Refining a Minibinder Against a Collimonas Immunity Protein

The target is a bacteriocin immunity protein from Collimonas, or possibly one domain of it. The binding site spans helices and loops, and mixes nonpolar side chains with histidines and positively charged residues. The binder has 89 residues, with two helices joined by an acidic loop.

Target sequence: MSTQLEKISIDAYFKKIETLSALSLYGQNVKIATHHIVKDVCEFAKNNANNPNTYLLALKEQLTAMANRTHPSMPGYKSTMEYAASLIVIHKL

Starting binder: SSSAEEEAALEDFKKLLKPFLEKMQKDLDDWLDKNGGGNGDDDDDFEDFYSDEQLRELDRIIDRWMEYFDKNVGPEFEEAMEVLRRHDQ

This is the structural model for those sequences.
């Protein structure tokens, strides 16, 4: 898969998780849907990415960076991104 | 940097997306009611709780959310997320 296509797909998965994070602002428990999306992106990376660990690290870093920038008054939004990042396992890091 | 600016941006985001988010919340609630509420240890054994058919149903729901989102909410979503991401400077 091309580097440009990898970047596009990383941004698309990040956007999906941001959408679920927005749902959690209303108190909705999105852990099941979040877990499912993270499993989906891990399988996508294994099957399609040139280096699955590099691909998943980029997504994990985007999620972690956004969570760290999220104001403490938005705990559901922050915690959903932290949860998604925690589900991404990077084996050689 | 101001937490008041971040809180205002969040409120604008909530107002902009609220009707769409309520629709998504209903779809998820309906799936949970139909298939048994996901209570307990969701982190470790998610797929062991649900059948392959139940998980495919969840896939279809999430895919519909993303398709609807891209076609109907995309521009407003991009504007809202730009405000939240500006705190990255």
């Amino acid at each position: 898969m091309s580097t440009q296509l990898e970047k596009i797909s990383i941004d698309a998965y990040f956007k999906k998780i941001e959408t679920l994070s927005a749902l959690s602002l209303y108190g909705q428990n999105v852990k099941i849907a979040t877990h499912h999306i993270v499993k989906d992106v891990c399988e996508f990376a294994k099957n399609n990415a040139n280096n699955p660990n590099t691909y998943l690290l980029a997504l994990k870093e985007q999620l972690t960076a956004m969570a760290n920038r999220t104001h403490p008054s938005m705990p559901g939004y922050k915690s959903t991104m932290e949860y998604a990042a925690s589900l991404i396992v990077i084996h050689k890091l | 940097s101001s937490s008041a600016e971040e809180e205002a941006a969040l409120e604008d985001f909530k107002k902009l997306l609220k009707p769409f988010l309520e629709k998504m919340q209903k779809d998820l609630d309906d799936w949970l009611d139909k298939n048994g509420g996901g209570n307990g240890d969701d982190d470790d054994d998610f797929e062991d709780f649900y059948s392959d058919e139940q998980l495919r149903e969840l896939d279809r729901i999430i895919d519909r959310w993303m398709e609807y989102f891209d076609k109907n909410v995309g521009p407003e979503f991009e504007e809202a997320m730009e405000v939240l991401r500006r705190h990255d400077q």

All structures and outcomes here are computed, and experiments might show something different. Each trial edits the best design so far and is compared with it.

Trial 1. Met24Val/Asp88Met changes a first-helix residue resting on target Leu23 and a second-helix residue resting on target Arg69. If these edits are applied, binding is predicted to stay about flat. Val24 keeps its contact and Met88 also reaches target Thr70, but this brings no clear benefit, and the starting design is retained.

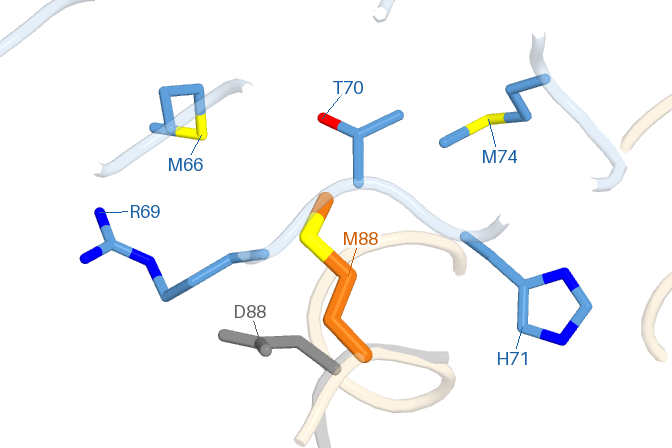
Asp88Met near target Arg69, Thr70 and His71, with the old binder laid onto the new pose, the old side chain gray, the new one orange and target residues blue. Throughout, dashed lines are the polar contacts of just the one model drawn; the text follows the consensus of the predictions, so the two can differ.

Trial 2. Leu28Arg/Asp59Ala replaces a leucine touching target Gln28 and an aspartate hydrogen-bonded to target His36. The model says the pair weakens the interface, and it is dropped. No reliable bound arrangement emerges. Alanine cannot make the aspartate's hydrogen bond, and arginine may be unwelcome on this positively charged face.

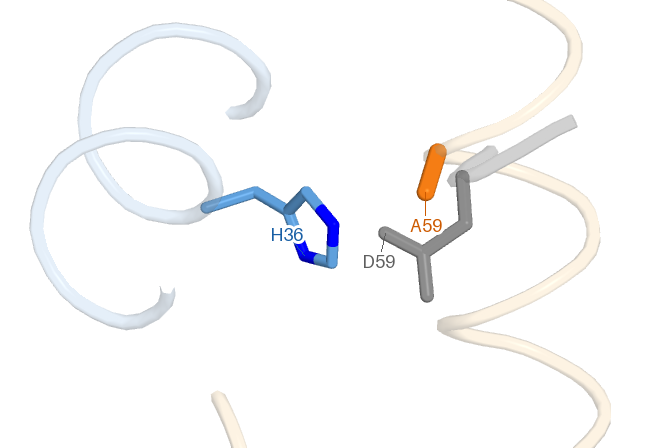
Asp59Ala beside target His36.

Trial 3. Phe46Thr/Glu47Val/Asp88Met revisits position 88 and alters the loop, where Phe46 lies against target Ile32, His35 and His36, and Glu47 forms a salt bridge with target Lys39. In this variant the predicted interaction is strengthened, and the edits are carried forward. Thr46 makes no steady contact, but Val47 covers both histidines and binder Asp48 takes over the salt bridge. Met88 stretches along target Arg69 through Pro72. Since Asp88Met brought no gain in trial 1, the rearranged loop probably contributes.

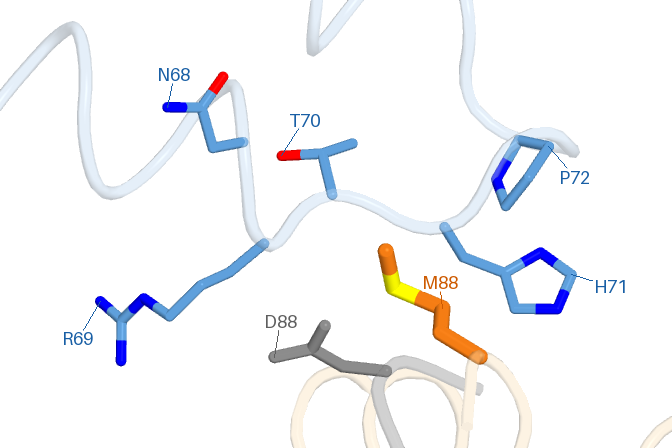
Asp88Met along target Arg69 through Pro72, with the old binder laid onto the new pose.

Trial 4. Val47Asp/Met66Glu puts acids in place of the valine on target His35 and His36 and a second-helix methionine on target Lys15 and Lys16. It yields a binder expected to grip about as firmly, and is not kept. Asp47 hydrogen-bonds to the histidines and pairs with target Lys39, while Glu66 pairs with target Lys16. The cost of stripping water from these charges may cancel their benefit.

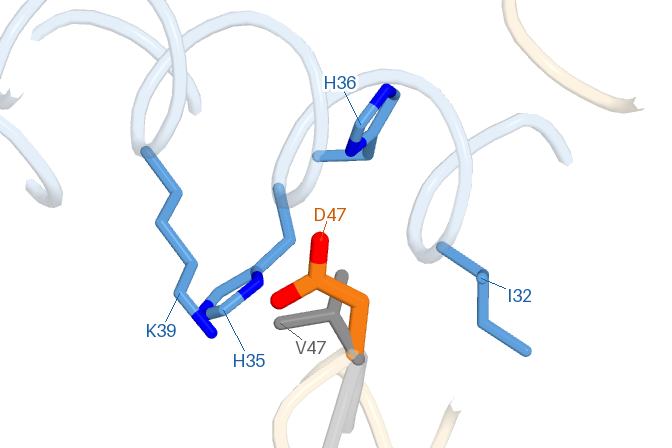
Val47Asp among target His35, His36 and Lys39.

Trial 5. Met81Leu/Met88Asn replaces binder methionines that touch, respectively, target Met74 and Tyr77 and the stretch from target Arg69 to Pro72. With these edits, predicted binding goes down, so they are discarded. The binder's placement becomes uncertain, perhaps because branched leucine and short, polar asparagine cannot follow the surface as methionine does.

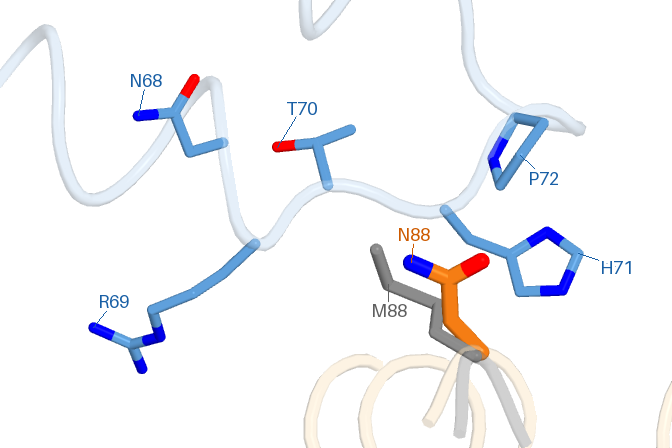
Met88Asn near target Arg69 through Pro72.

Trial 6. Leu21Phe/Val47Asp/Tyr50Arg changes the leucine on target Leu23 and Tyr26, the valine on the target histidines, and a loop tyrosine on target Ile32. The model says the interface weakens, and the set is rejected. The complex has no dependable geometry. Asp47 was tolerated in trial 4, so suspicion falls on crowding by Phe21 or on Arg50 bringing charge to a nonpolar contact.

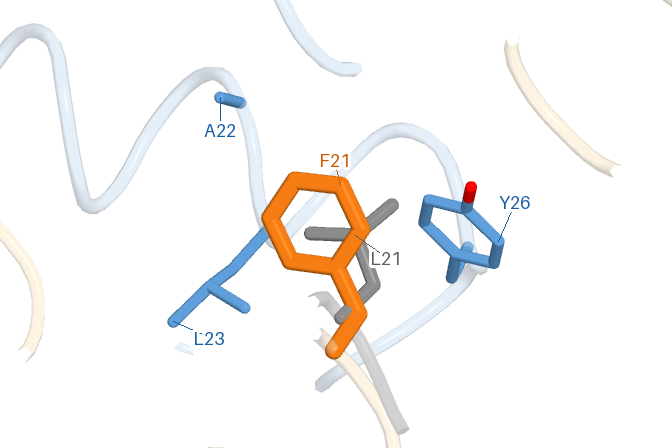
Leu21Phe near target Ala22, Leu23 and Tyr26.

Trial 7. Glu6Ile/Asp48Gly/Ile62Tyr alters a hydrogen-bond partner of target His71, the salt-bridge partner of target Lys39, and an isoleucine against target Leu20 and Ile37. In this variant the computed interaction is weakened, and the edits are abandoned. The model cannot place the binder with confidence. Lost polar pairings could be responsible, as could forcing tyrosine into a space suited to isoleucine.

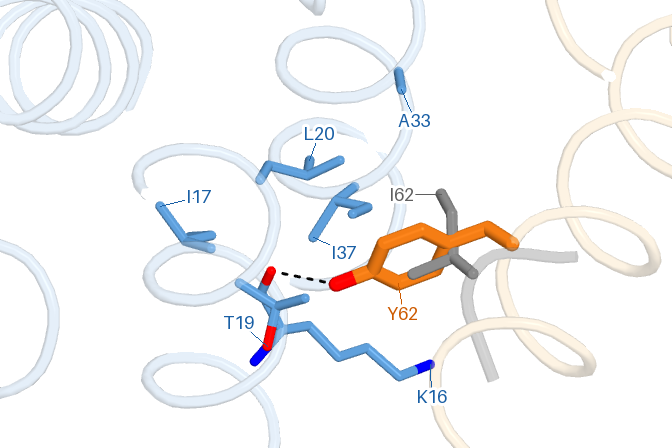
Ile62Tyr near target Leu20, Ala33 and Ile37.

Trial 8. Leu55Lys/Glu78Asp changes two second-helix residues, one touching target His36 and the other close to the like-charged target Glu18. The resulting binder is predicted to grip less firmly and is set aside. No convincing complex forms. Lysine gives up leucine's nonpolar tip, while aspartate keeps the negative charge and suits a helix less well, so either may contribute.

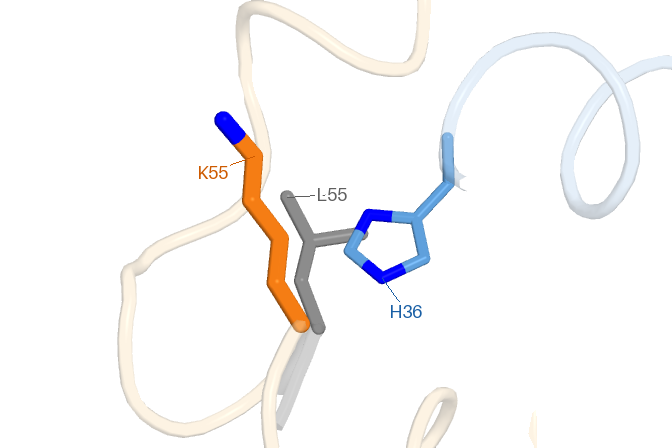
Leu55Lys beside target His36.

Trial 9. Phe13Leu/Arg85Tyr replaces a phenylalanine on target Leu25 and Met74 and an arginine pressed against target Arg69. If both edits are applied, binding is predicted to go up, and they are adopted. Leu13 only grazes target Met74. Tyr85 lies against target Arg69, which now also forms a salt bridge with binder Glu82. Relief of charge repulsion is a plausible cause, although neither edit is tested alone.

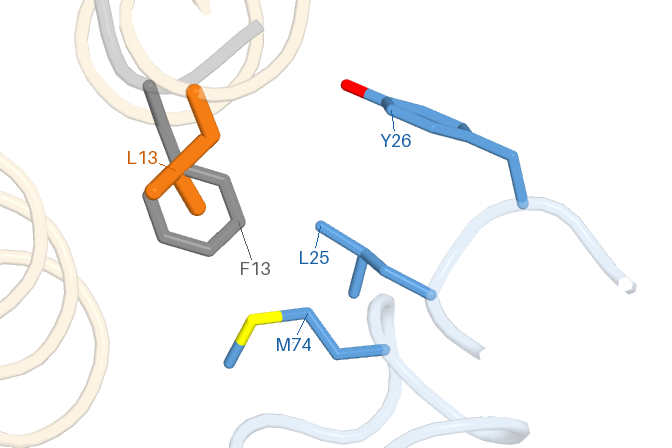
Phe13Leu near target Leu25, Tyr26 and Met74.

Trial 10. Gln25Phe/Leu84Asn/Met88Tyr changes the glutamine on target Gln28, the leucine on target His71 and Met74, and the methionine along target Arg69 through Pro72. The model says the interface weakens greatly, and the edits are dropped. No trustworthy pose remains. Polar Asn84 and rigid Tyr88 may together spoil the fit against this target loop, though Phe25 could share the blame.

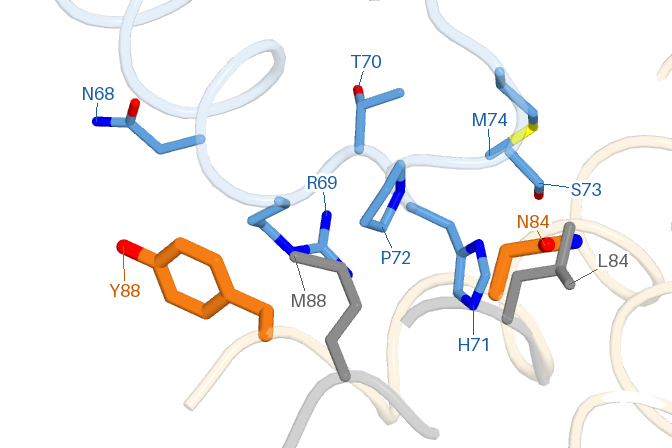
Met88Tyr and Leu84Asn near target Arg69 through Met74, with the variant laid onto the earlier design's pose.

Trial 11. Met24Val/Arg64Lys changes the methionine on target Leu23 and an arginine with no steady target contact. In this variant the modelled interaction is strengthened, and it becomes the best design so far. Val24 still touches target Leu23, and Lys64 stays off the interface. Binder Leu21, Leu28 and Leu58 gain contacts with target Gln28, Val30 and Ile32, respectively, while some others lapse. The helices may seat differently, but Met24Val gave no gain in trial 1, so credit is uncertain.

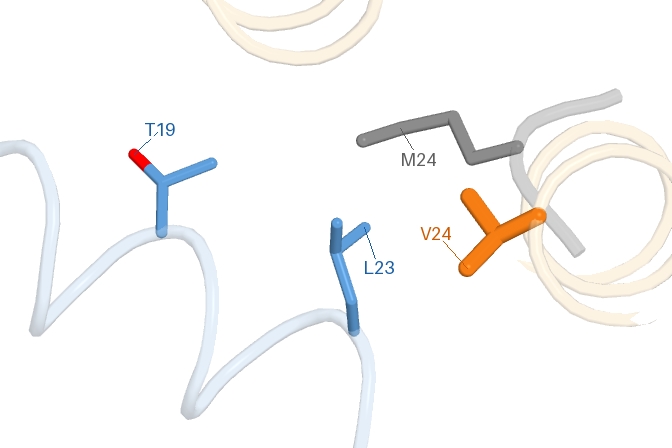
Met24Val near target Thr19 and Leu23.

Trial 12. Leu55Lys/Met66Leu replaces a leucine now just brushing target His36 and the methionine spanning target Lys16, Thr19 and Leu20. It yields a binder expected to grip less firmly, and is not kept. Lys55 reaches the histidine, but Leu66 touches only target Lys15, and binder Leu28 and Tyr50 lose their nonpolar partners. Branched leucine may fit poorly where unbranched methionine and glutamate were accommodated.

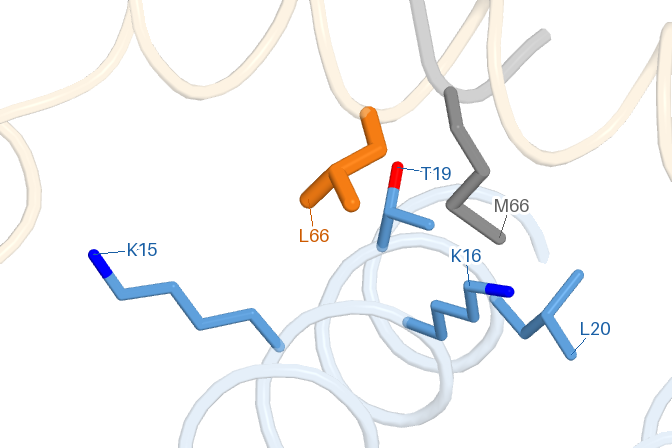
Met66Leu near target Lys15, Lys16, Thr19 and Leu20.

Trial 13. Leu13Phe/Tyr68Ala/Tyr85Trp alters a leucine now on target Leu25, a tyrosine without steady target contact, and the tyrosine on target Met66 and Arg69. With these edits, predicted binding goes down, and they are discarded. Phe13 keeps its partner and Ala68 has none, while Trp85 touches target Met66 but leaves Arg69. That loss may matter, as may weaker packing within the binder without Tyr68.

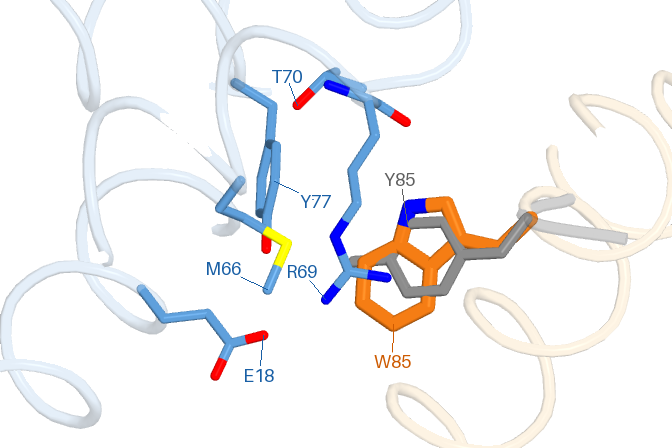
Tyr85Trp near target Met66, Arg69 and Tyr77.

Trial 14. Leu21Ile reshapes the side chain touching target Leu23, Tyr26 and Gln28. The model says the interface holds about as well, and leucine is retained. Isoleucine loses target Gln28 but keeps the other partners, suggesting that a medium aliphatic side chain matters more here than its exact branching.

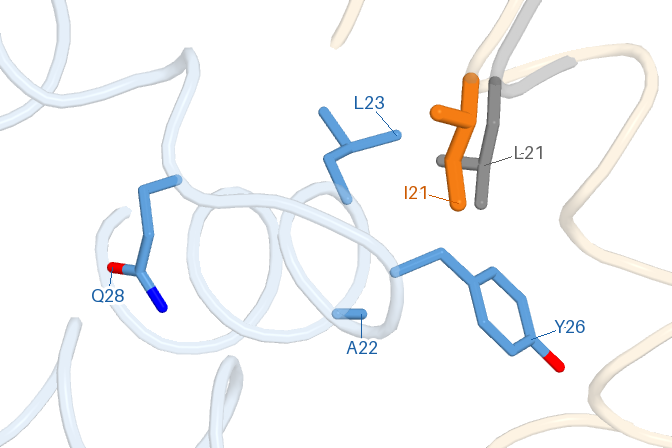
Leu21Ile among target Leu23, Tyr26 and Gln28.

Trial 15. Leu32Lys changes a first-helix residue that has no steady contact with the target. In this variant the predicted interaction is strengthened, and the edit is carried forward. Lys32 only skims target Asn29 and Ile32, so contacts hardly explain the gain. Lysine may simply suit a partly exposed position near the binder's acidic loop.

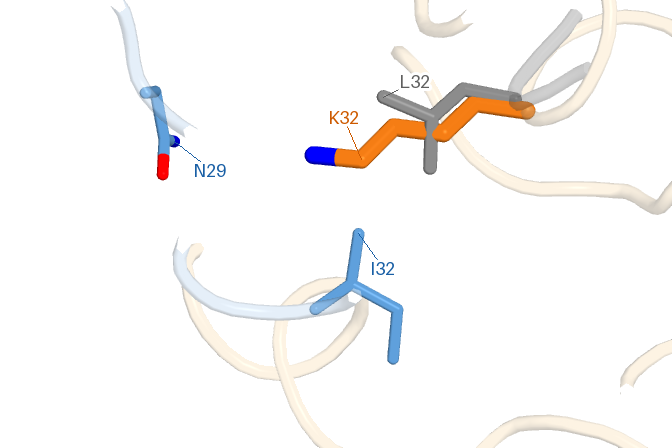
Leu32Lys near target Asn29 and Ile32.

Trial 16. Val73Leu enlarges a second-helix residue that makes no lasting target contact. It yields a binder expected to grip about as firmly, and valine stays. Leu73 also remains off the interface, which probably explains the tolerance.

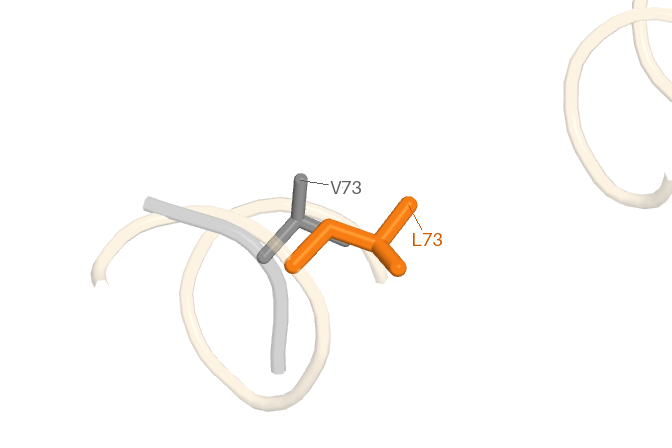
Val73Leu, with no target residue close enough to be drawn.

Trial 17. Leu21Ala/Leu55Lys replaces the leucine on target Leu23, Tyr26 and Gln28 and the one grazing target His36. If the pair is applied, binding is predicted to go down, so it is rejected. Lys55 touches the histidine, but Ala21 retains only target Tyr26, and hydrogen bonds from binder Lys14 and Asp45 disappear. Alanine is probably too small, although Lys55 also appeared in the setbacks of trials 8 and 12.

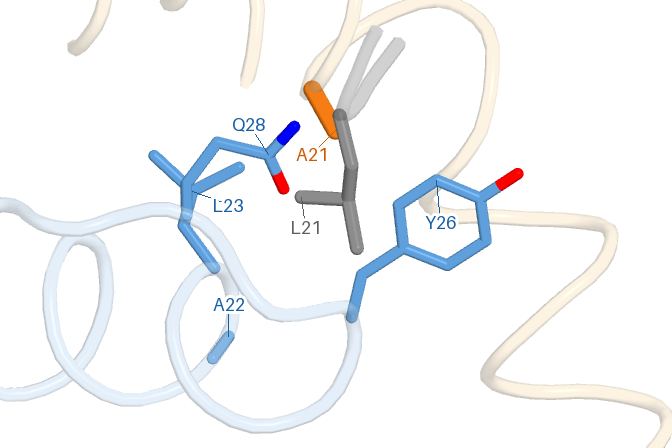
Leu21Ala near target Leu23, Tyr26 and Gln28.

Trial 18. Lys14Leu/Trp65His changes a lysine joined to target Tyr26 by a backbone hydrogen bond and a tryptophan covering target Leu20 and Leu23. The model says the interface weakens, and the edits are dropped. Leu14 touches the tyrosine without the hydrogen bond, and His65 reaches only target Leu23. The smaller, more polar ring likely covers this nonpolar patch poorly, though either loss could matter.

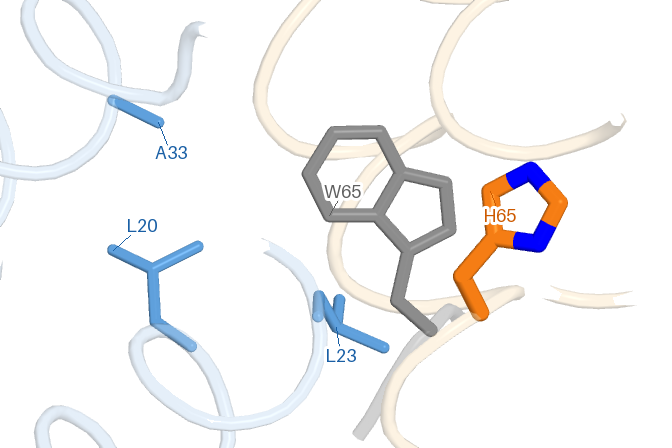
Trp65His near target Leu20, Leu23 and Ala33.

Trial 19. Leu21Ala/Asp45Glu/Tyr85Phe shrinks Leu21 again, lengthens a loop aspartate that hydrogen-bonds to target Asn29 and touches Lys31, and removes the hydroxyl from the ring on target Arg69. In this variant the computed interaction is weakened, and it is not kept. Glu45 preserves the hydrogen bond but leaves the lysine, and Phe85 adds target Met66 and Thr70. Ala21 touches only target Gln28, and binder Trp65 loses target Leu23, again hinting that alanine leaves this patch underfilled.

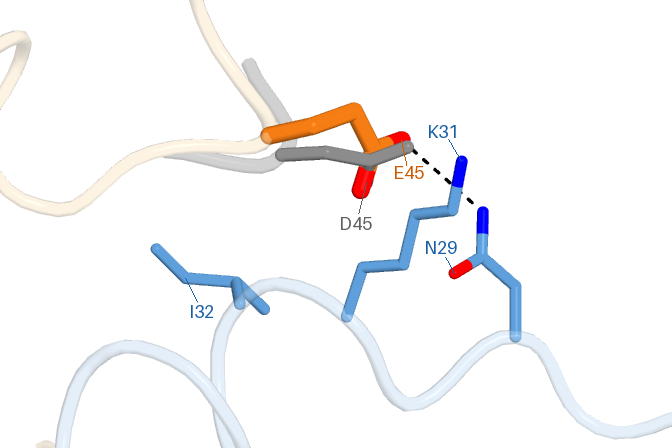
Asp45Glu near target Asn29, Lys31 and Ile32.

The best design overall is the one from trial 15, carrying Phe13Leu/Met24Val/Leu32Lys/Phe46Thr/Glu47Val/Arg64Lys/Arg85Tyr/Asp88Met. It is predicted to bind far better than the start, with a confidently modelled interface.

Final binder: SSSAEEEAALEDLKKLLKPFLEKVQKDLDDWKDKNGGGNGDDDDDTVDFYSDEQLRELDRIIDKWMEYFDKNVGPEFEEAMEVLYRHMQ

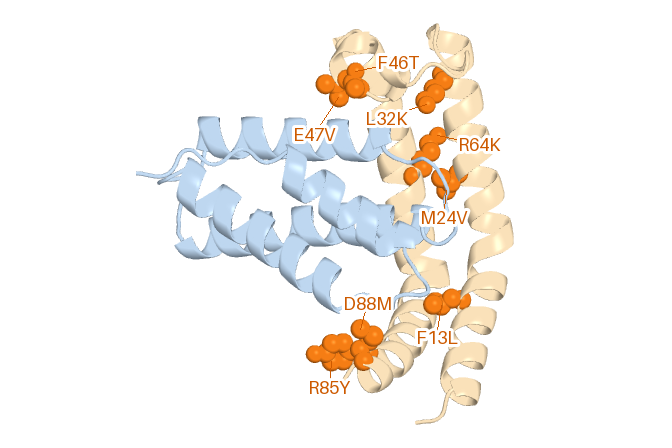
The whole final complex, with the target pale blue, the binder pale orange and side chains that differ from the start as orange spheres.

The predictions favor broad nonpolar coverage of the target's helices. Binder Phe20, Leu21, Val24 and Trp65 gather around target Leu23, with leucine or isoleucine suiting position 21. Binder Ile62, Met66 and Phe69 cover the neighboring helical surface, and Trp31, Tyr50 and Leu58 meet target Ile32. Along target Arg69 through Tyr77, the favored binder residues are flexible Met81 and Met88, aliphatic Leu84 and uncharged Tyr85. Binder Glu6, Lys14 and Asp45 hydrogen-bond to target His71, Tyr26 and Asn29, respectively, while Val47 and Asp59 rest against target His36. Added salt bridges do not necessarily improve predicted binding.

Most edits were tested in groups, so the cautions are tentative. The predictions argue against positive charge facing target Arg69, lysine at binder position 55, alanine at 21, bulky rings at 21, 62 or 88, and smaller polar residues at 65, 84 or 88.